# Reshaping a nanobody's interface with a Sutterella peptidase-domain protein

Target, a Sutterella peptidase S24/S26A/S26B/S26C domain-containing protein (possibly one domain of it): MTPSPAPDELKPQSSVRRRMGLVCRNTHRYQLVRLSLFAGCGFPSPAADCRDERVTLDQILVRRPLSSFLIEVDGDAMADAGILAGDILVIDRSAEQRSGSIVLASYLGEFVVRRLRFDAKGKPELHAENSQYRTAVIRPREGDQFDIEGVAVGLTRELT

Starting nanobody: QVQLVESGGGLVQAGGSLRLSCAASGSTISDNAVGWYRQAPGKQRELVAAIMRFGWKTYADSVKGRFTISRDNAKNTVYLQMNSLKPGDTAVYYCNLRISEYLELTDYWGQGTQVTVSS

The two are predicted to dock like this:
Amino acid sequence: MTPSPAPDELKPQSSVRRRMGLVCRNTHRYQLVRLSLFAGCGFPSPAADCRDERVTLDQILVRRPLSSFLIEVDGDAMADAGILAGDILVIDRSAEQRSGSIVLASYLGEFVVRRLRFDAKGKPELHAENSQYRTAVIRPREGDQFDIEGVAVGLTRELT
Amino acid sequence: QVQLVESGGGLVQAGGSLRLSCAASGSTISDNAVGWYRQAPGKQRELVAAIMRFGWKTYADSVKGRFTISRDNAKNTVYLQMNSLKPGDTAVYYCNLRISEYLELTDYWGQGTQVTVSS
Repeated sequence: MTPSPAPDELKPQSSVRRRMGLVCRNTHRYQLVRLSLFAGCGFPSPAADCRDERVTLDQILVRRPLSSFLIEVDGDAMADAGILAGDILVIDRSAEQRSGSIVLASYLGEFVVRRLRFDAKGKPELHAENSQYRTAVIRPREGDQFDIEGVAVGLTRELT
Repeated sequence: QVQLVESGGGLVQAGGSLRLSCAASGSTISDNAVGWYRQAPGKQRELVAAIMRFGWKTYADSVKGRFTISRDNAKNTVYLQMNSLKPGDTAVYYCNLRISEYLELTDYWGQGTQVTVSS
């Protein structure tokens, strides 16, 4: 019987259900008026400036489209960070990885979404954030297959 | 076309030092994982040292403290300084460049350079 309360720290389950593809160039079919009607939600912008802009969701969520791609999340390792199975994450390959960044990492042949931390010696750690787990931490050993593929910089979720 | 050219191998006595170089062309090393692997006769290729895409350096336990990986981005070159060499370090050493394009991992390899450590 395999342990059930936490995944194996040497080879965790994948956090990627599927790769959604490259962030495409903006198309005219899906452009929306910038959210001037949203101004009452605490976004202080001159109404004339907001009324004249047209945007797409990728213009809001994706700072660097040429270095960014989308994934669909599988599993719930980051549920306490608000990332749920089925969510679409924007991954930016050129964003600076800092302690505290949510990253997409490759580890022992699997792709995982975790909080990046560094220990006192500067070694990277990948932290799950789910209160139902007993805080699984991946601590890559020297020689492990491990890299950071990009930083999660945006999230979308269909609510209906 | 991505090309990797190793140099600096050779015959050295135990306790000696060598510095391997790997010059890359056709892609930059500064945005990619680079490293050194080695393969002795009858054994599988093993990681020796690497600089990860995000900058972190990793070493095999068997070389830690003796080998140092570095890179010079202006020369697009990665180095492996090998000190306190042992006969067990005898192998063909390969330079590796790993390019990740949207989770499609592609490895490029040099032709290898022989390192032979005599007692």

The site spanned several strands and their neighbouring loops. The binder's CDR2 lay against target Gln97, Pro124 and the stretch from Phe146 to Ile148. Its CDR3 covered a hydrophobic patch formed by target Leu22, Phe69, Leu104 and Phe111, near the target's charged Arg19, Arg93 and Glu149.

The structures and the effect of every replacement were predicted by computer, not measured. Each trial began from the best design so far and was compared with it. Residues are numbered sequentially along each chain, not by an antibody scheme.

## CDR2 and the margins of the site

Trial 1 combined Lys57Leu in CDR2 with Glu101Asp in CDR3, and predicted binding was essentially unchanged. Neither position held a steady contact with the target before or after, which probably explains why removing one charge and shortening an acidic side chain mattered so little. The starting design was retained.

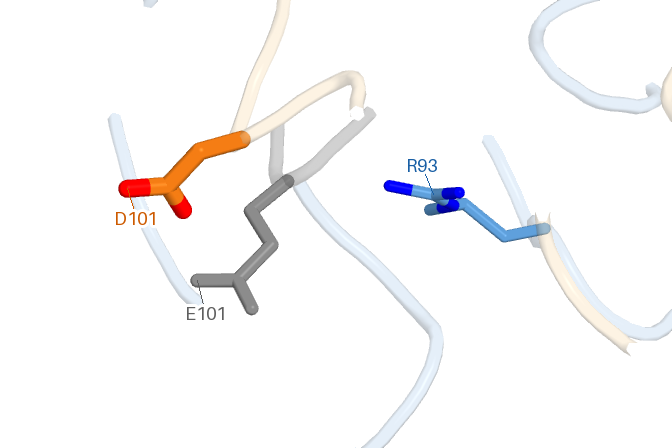
Glu101Asp and target Arg93, with the old side chain in gray, the new one in orange and the target in blue. Only one of the repeated predictions is pictured each time, with dashes for its possible hydrogen bonds; a bond that most other predictions lack is treated as absent in the text.

In trial 2, Phe54Asn gave a much poorer predicted binder and was dropped. The phenylalanine ring had rested against target Gln97, Pro124, Phe146, Asp147 and Ile148, whereas the variant could not be placed reliably on the target. A small polar amide was probably a poor substitute against this partly hydrophobic surface.

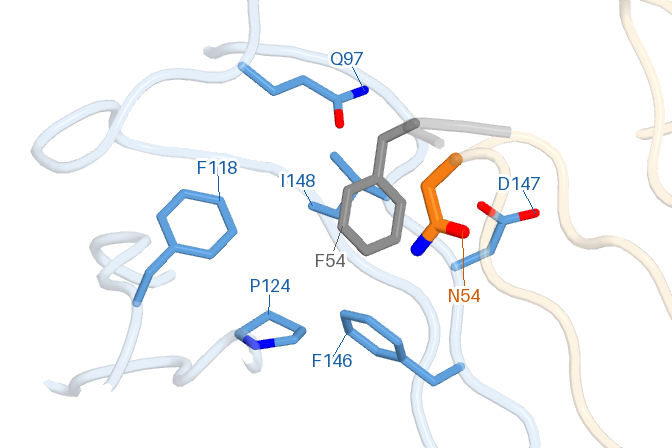
Phe54Asn with target Gln97, Phe118, Pro124, Phe146, Asp147 and Ile148.

Trial 3 paired Arg53Tyr with Tyr59Lys, both in CDR2, and predicted binding was far weaker. Binder Arg53 had lain against target Arg93 despite their like charges, hydrogen bonding to its backbone, and had used its own backbone to bond to target Asp147. Binder Tyr59 had only grazed target Glu142 and Gly143. No dependable complex emerged for the variant. Losing the arginine seemed the likelier cause, although the pair could not establish that, and neither replacement was kept.

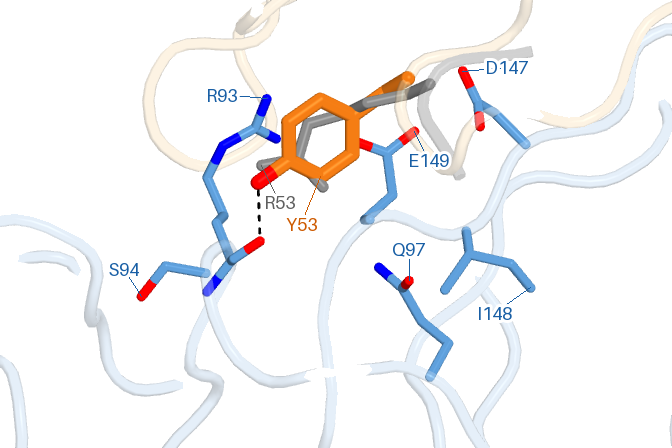
Arg53Tyr among target residues including Arg93, Asp147, Ile148 and Glu149.

Phe54Arg, in trial 4, made predicted binding much weaker and was discarded. The ring that had met target Pro124, Phe146 and Ile148 was gone, and the binder's placement became uncertain. Since arginine is large and asparagine small, their shared result suggested that polarity at position 54 was more of a problem than size.

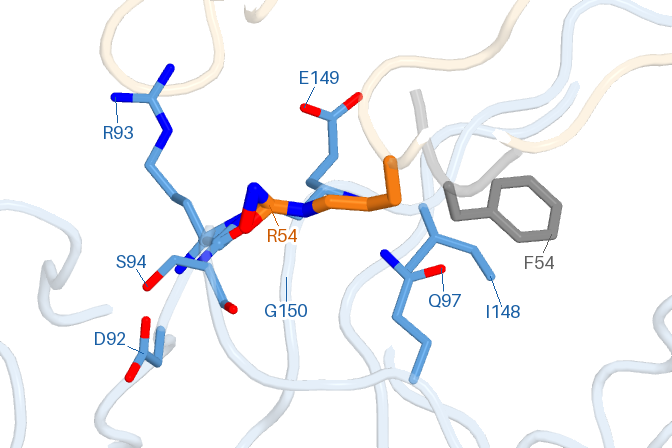
Phe54Arg with target residues including Arg93, Gln97, Ile148 and Glu149.

## The surfaces around target Phe69 and Ile148

Trial 5 introduced Tyr102Leu in CDR3 and yielded a better predicted binder. Tyrosine had contacted target Leu22, Phe69 and Arg93. Leucine kept the first two and touched target Gly21 in place of Arg93. A compact aliphatic side chain may have fitted this hydrophobic corner more comfortably than a long ring tipped with a hydroxyl. This variant became the best design so far.

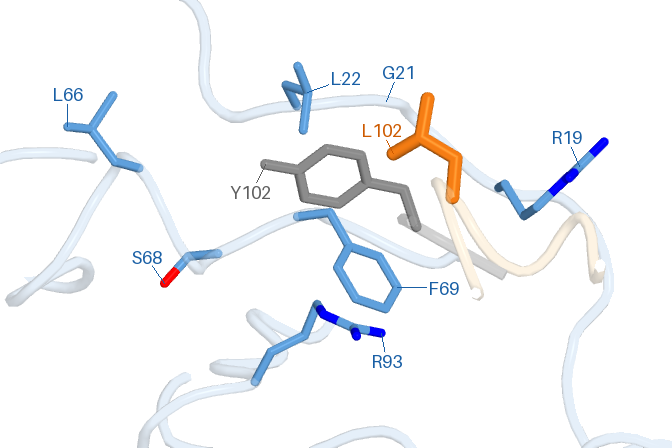
Tyr102Leu with target residues including Gly21, Leu22, Phe69 and Arg93.

With Phe54Ser and Glu104Arg together in trial 6, predicted binding was far weaker, and both were set aside. Phe54 had been in contact with target Gln97, Phe146 and Ile148. Serine retained only Ile148, though it added a backbone hydrogen bond to target Asp147. In CDR3, the salt bridge from Glu104 to target Arg19 gave way to two positive charges close together. Lost packing, repulsion or both could have been responsible.

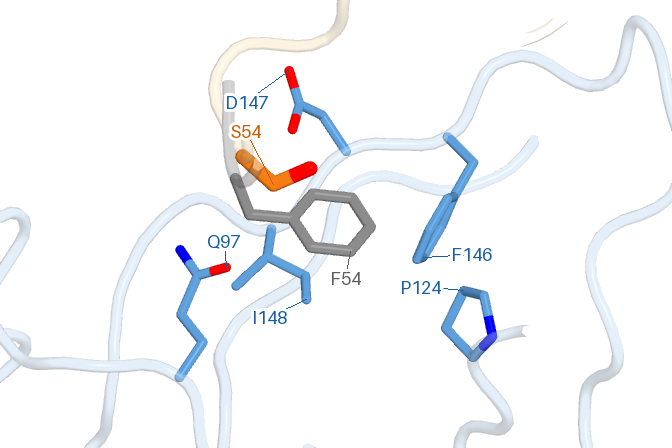
Phe54Ser with target Gln97, Pro124, Phe146, Asp147 and Ile148.

Trial 7 made two CDR2 replacements, Phe54Val and Thr58Arg, and predicted binding was stronger. Valine still touched target Gln97 and Ile148 but no longer reached Phe146. Thr58 had held no steady contact in the preceding design, whereas arginine lay along target Glu142 and Phe146 and hydrogen bonded to the backbone of target Arg141, Glu142 and Asp144. Elsewhere, binder Arg53 gained contact with target Glu149, and binder Arg98 with target Gln145.

Arginine's several hydrogen bond donors suit a loop with exposed carbonyls, and valine kept position 54 nonpolar. Neither replacement was tested alone, so the gain belonged to the pair, and both were carried forward.

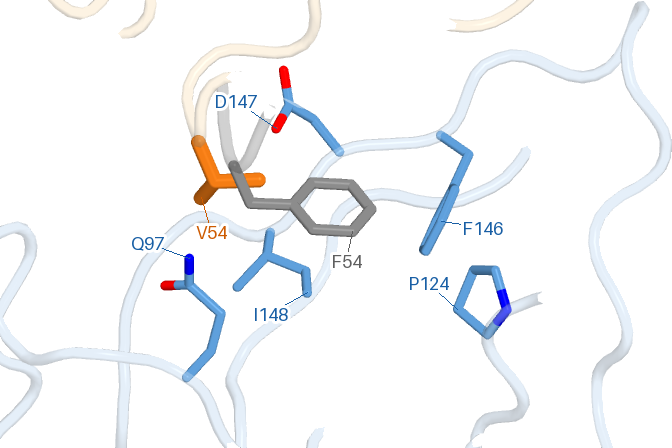
Phe54Val with target Gln97, Pro124, Phe146, Asp147 and Ile148.

Leu102Val and Leu103Ile, neighbours in CDR3, produced a poorer predicted binder in trial 8. Position 102 kept target Leu22 and Phe69 but traded Gly21 for packing and a backbone hydrogen bond with target Arg19. Position 103 still touched target Val16, Arg19, Phe69 and Phe111, but lost target Leu104 and Glu149 and its own backbone bond to Arg19. The backbone bond from binder Tyr59 to target Glu142 also disappeared. Valine and isoleucine branch next to the backbone and may have filled the patch less well, so both leucines stayed.

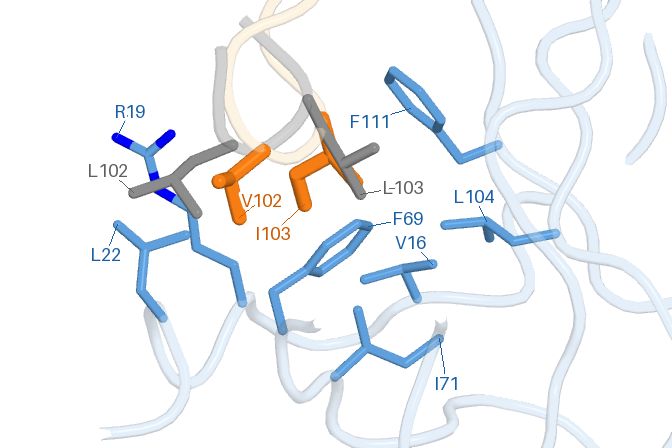
Leu102Val and Leu103Ile with target residues including Arg19, Leu22, Phe69, Leu104 and Phe111.

Trial 9 restored two starting residues through Val54Phe and Leu102Tyr, and predicted binding was much weaker. Phenylalanine added target Phe146 and Asp147 to valine's contacts, but binder Trp56 lost target Leu116 and Ile148, and binder Arg53 no longer lay against target Glu149. Tyrosine kept target Leu22 and gained a backbone bond to target Arg19, while giving up Gly21 and Phe69. The result agreed with trial 5 at position 102. The larger ring at 54 may also have disturbed its neighbours, though its share was unknown. Val54 and Leu102 remained.

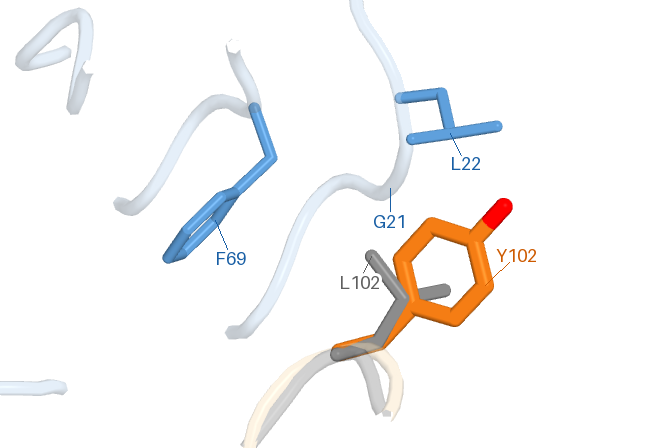
Leu102Tyr with target Gly21, Leu22 and Phe69.

## The polar contacts around target Glu149

In trial 10, Ser100Arg and Glu104Val in CDR3 gave a far poorer predicted binder and were not kept. Ser100 had hydrogen bonded to target Glu149, and Glu104 had formed the salt bridge with target Arg19. The variant had no trustworthy placement. Valine cannot form that bridge, and arginine may have been too bulky for the serine's place, but the two effects could not be separated.

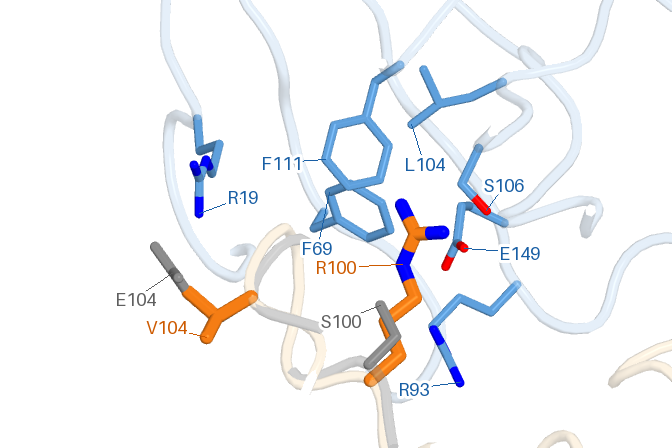
Ser100Arg and Glu104Val, laid onto the earlier design's pose, with target residues including Arg19, Arg93 and Glu149.

Trial 11 tested Arg53Ser alone, and predicted binding weakened sharply. In the best design so far, this arginine hydrogen bonded to the backbone of target Arg93, Ile148 and Glu149 and rested against Arg93 and Glu149. With serine, the complex could not be modelled with confidence. The short side chain probably could not span those two segments of the target, and it was rejected.

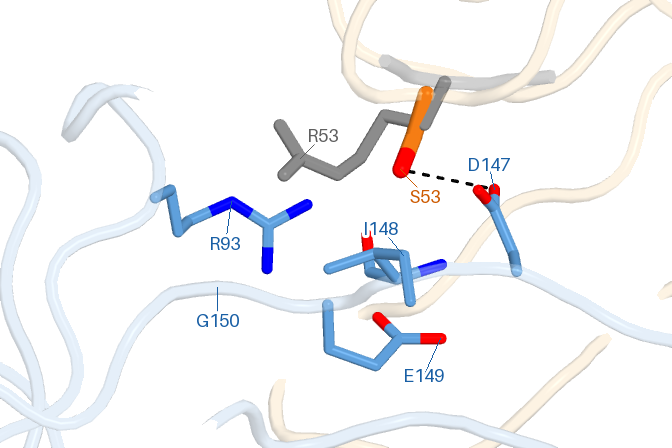
Arg53Ser with target Arg93, Asp147, Ile148, Glu149 and Gly150.

Arg53Asn, in trial 12, made a much poorer predicted binder, whose position on the target was unresolved. Asparagine can donate hydrogen bonds, but it lacks arginine's reach and charge. The bonds to the target backbone apparently outweighed any repulsion from target Arg93, a reading that also fitted the serine and tyrosine variants. Arg53 was retained.

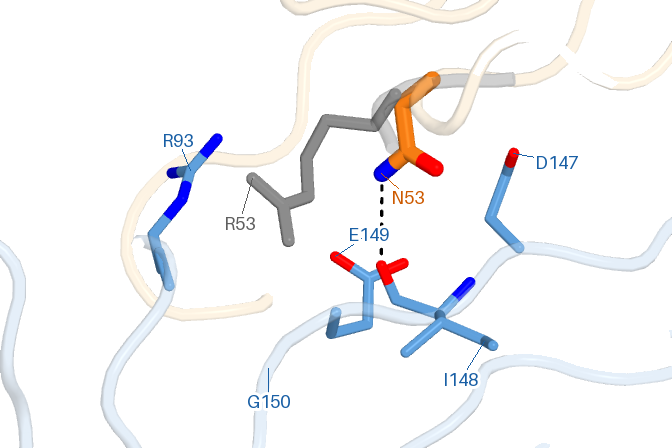
Arg53Asn with target Arg93, Asp147, Ile148, Glu149 and Gly150.

## Around target Phe111 and the stretch from Glu142 to Ile148

Trial 13 combined Tyr59Gly in CDR2 with Leu105Ile in CDR3, and the result was a better predicted binder. Glycine kept the backbone hydrogen bond that tyrosine had made to target Glu142, and isoleucine touched target Phe111 just as leucine had. The contacts did not explain the gain or show which replacement supplied it. Both entered the best design so far.

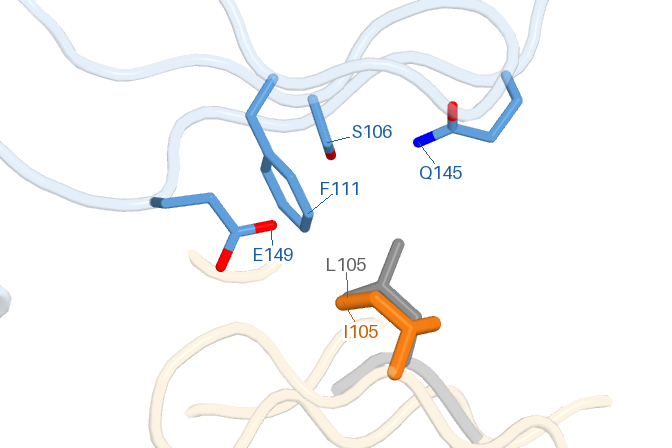
Leu105Ile with target Ser106, Phe111, Gln145 and Glu149.

After Leu103Phe in trial 14, predicted binding was far weaker. The ring preserved contacts with target Val16, Arg19, Leu104 and Phe111 and reached Ile71, but lost target Phe69 and Glu149 along with the backbone bond to Arg19. Together with trial 8, this suggested that the patch needed leucine's shape as well as its hydrophobicity. Leu103 stayed.

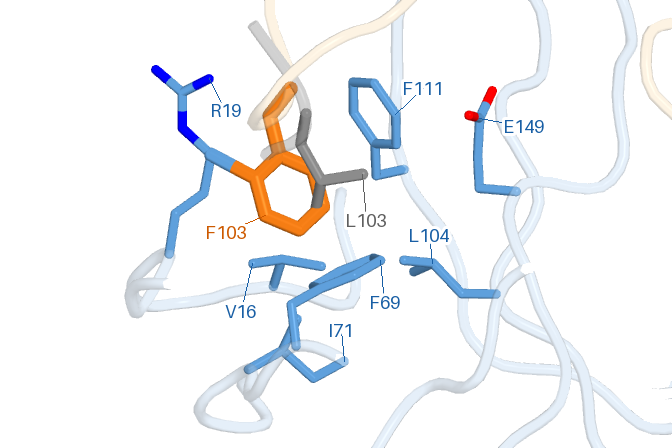
Leu103Phe with target Val16, Arg19, Phe69, Ile71, Leu104, Phe111 and Glu149.

Trial 15 paired Val54Ala in CDR2 with Arg98Gly in CDR3 and gave a much poorer predicted binder. Valine had touched target Gln97 and Ile148, and arginine target Gln145, but no reliable arrangement was found for the variant. Trimming both side chains probably removed useful packing, and glycine may have loosened CDR3. Neither could be blamed alone, and neither was kept.

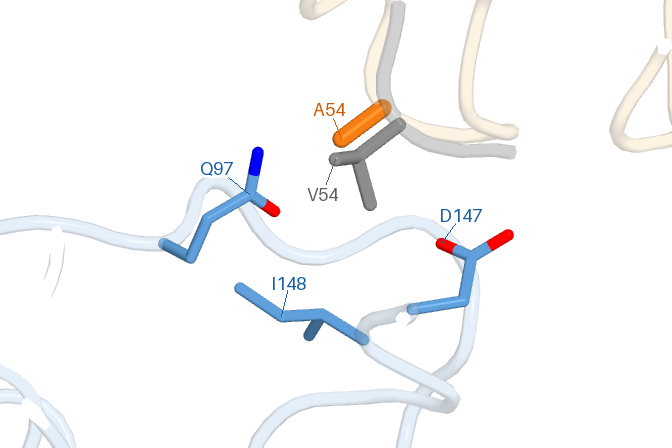
Val54Ala, laid onto the earlier design's pose, with target Gln97, Asp147 and Ile148.

## The interface as a whole

The best design overall came from trial 13 and carried Phe54Val, Thr58Arg, Tyr59Gly, Tyr102Leu and Leu105Ile. It was a far better predicted binder than the starting nanobody, and its interface was modelled with confidence.

Final nanobody: QVQLVESGGGLVQAGGSLRLSCAASGSTISDNAVGWYRQAPGKQRELVAAIMRVGWKRGADSVKGRFTISRDNAKNTVYLQMNSLKPGDTAVYYCNLRISELLEITDYWGQGTQVTVSS

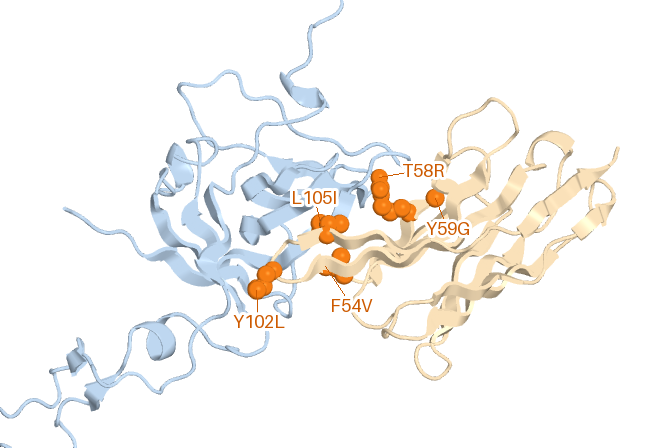
The whole final complex, with the target in pale blue, the binder in pale orange and the side chains that differ from the start as orange spheres.

In CDR2, the predictions favored arginines that reach the target's backbone: Arg53 for target Arg93, Ile148 and Glu149, and Arg58, introduced together with Val54, for the target loop from Arg141 to Asp144. They also favored hydrophobic packing, with Val54 and Trp56 on target Ile148 and Met52 on target Phe146, although positions 52 and 56 were never varied. Position 59 bonded through its backbone, and glycine sufficed there.

In CDR3, they favored leucines at 102 and 103 over the patch around target Phe69. These were accompanied by a small hydrogen bonding residue at 100 for target Glu149, an acid at 104 for target Arg19, an aliphatic residue at 105 for target Phe111, and Arg98 against target Gln145. Those four positions were changed only in paired trials, so their individual importance was less certain.

The predictions argued most directly against polar or charged residues at 54, shorter substitutes for Arg53, and aromatic rings at 102 or 103. Paired trials also cautioned against β-branched residues at 102 and 103 together, and against giving up the negative charge at binder position 104.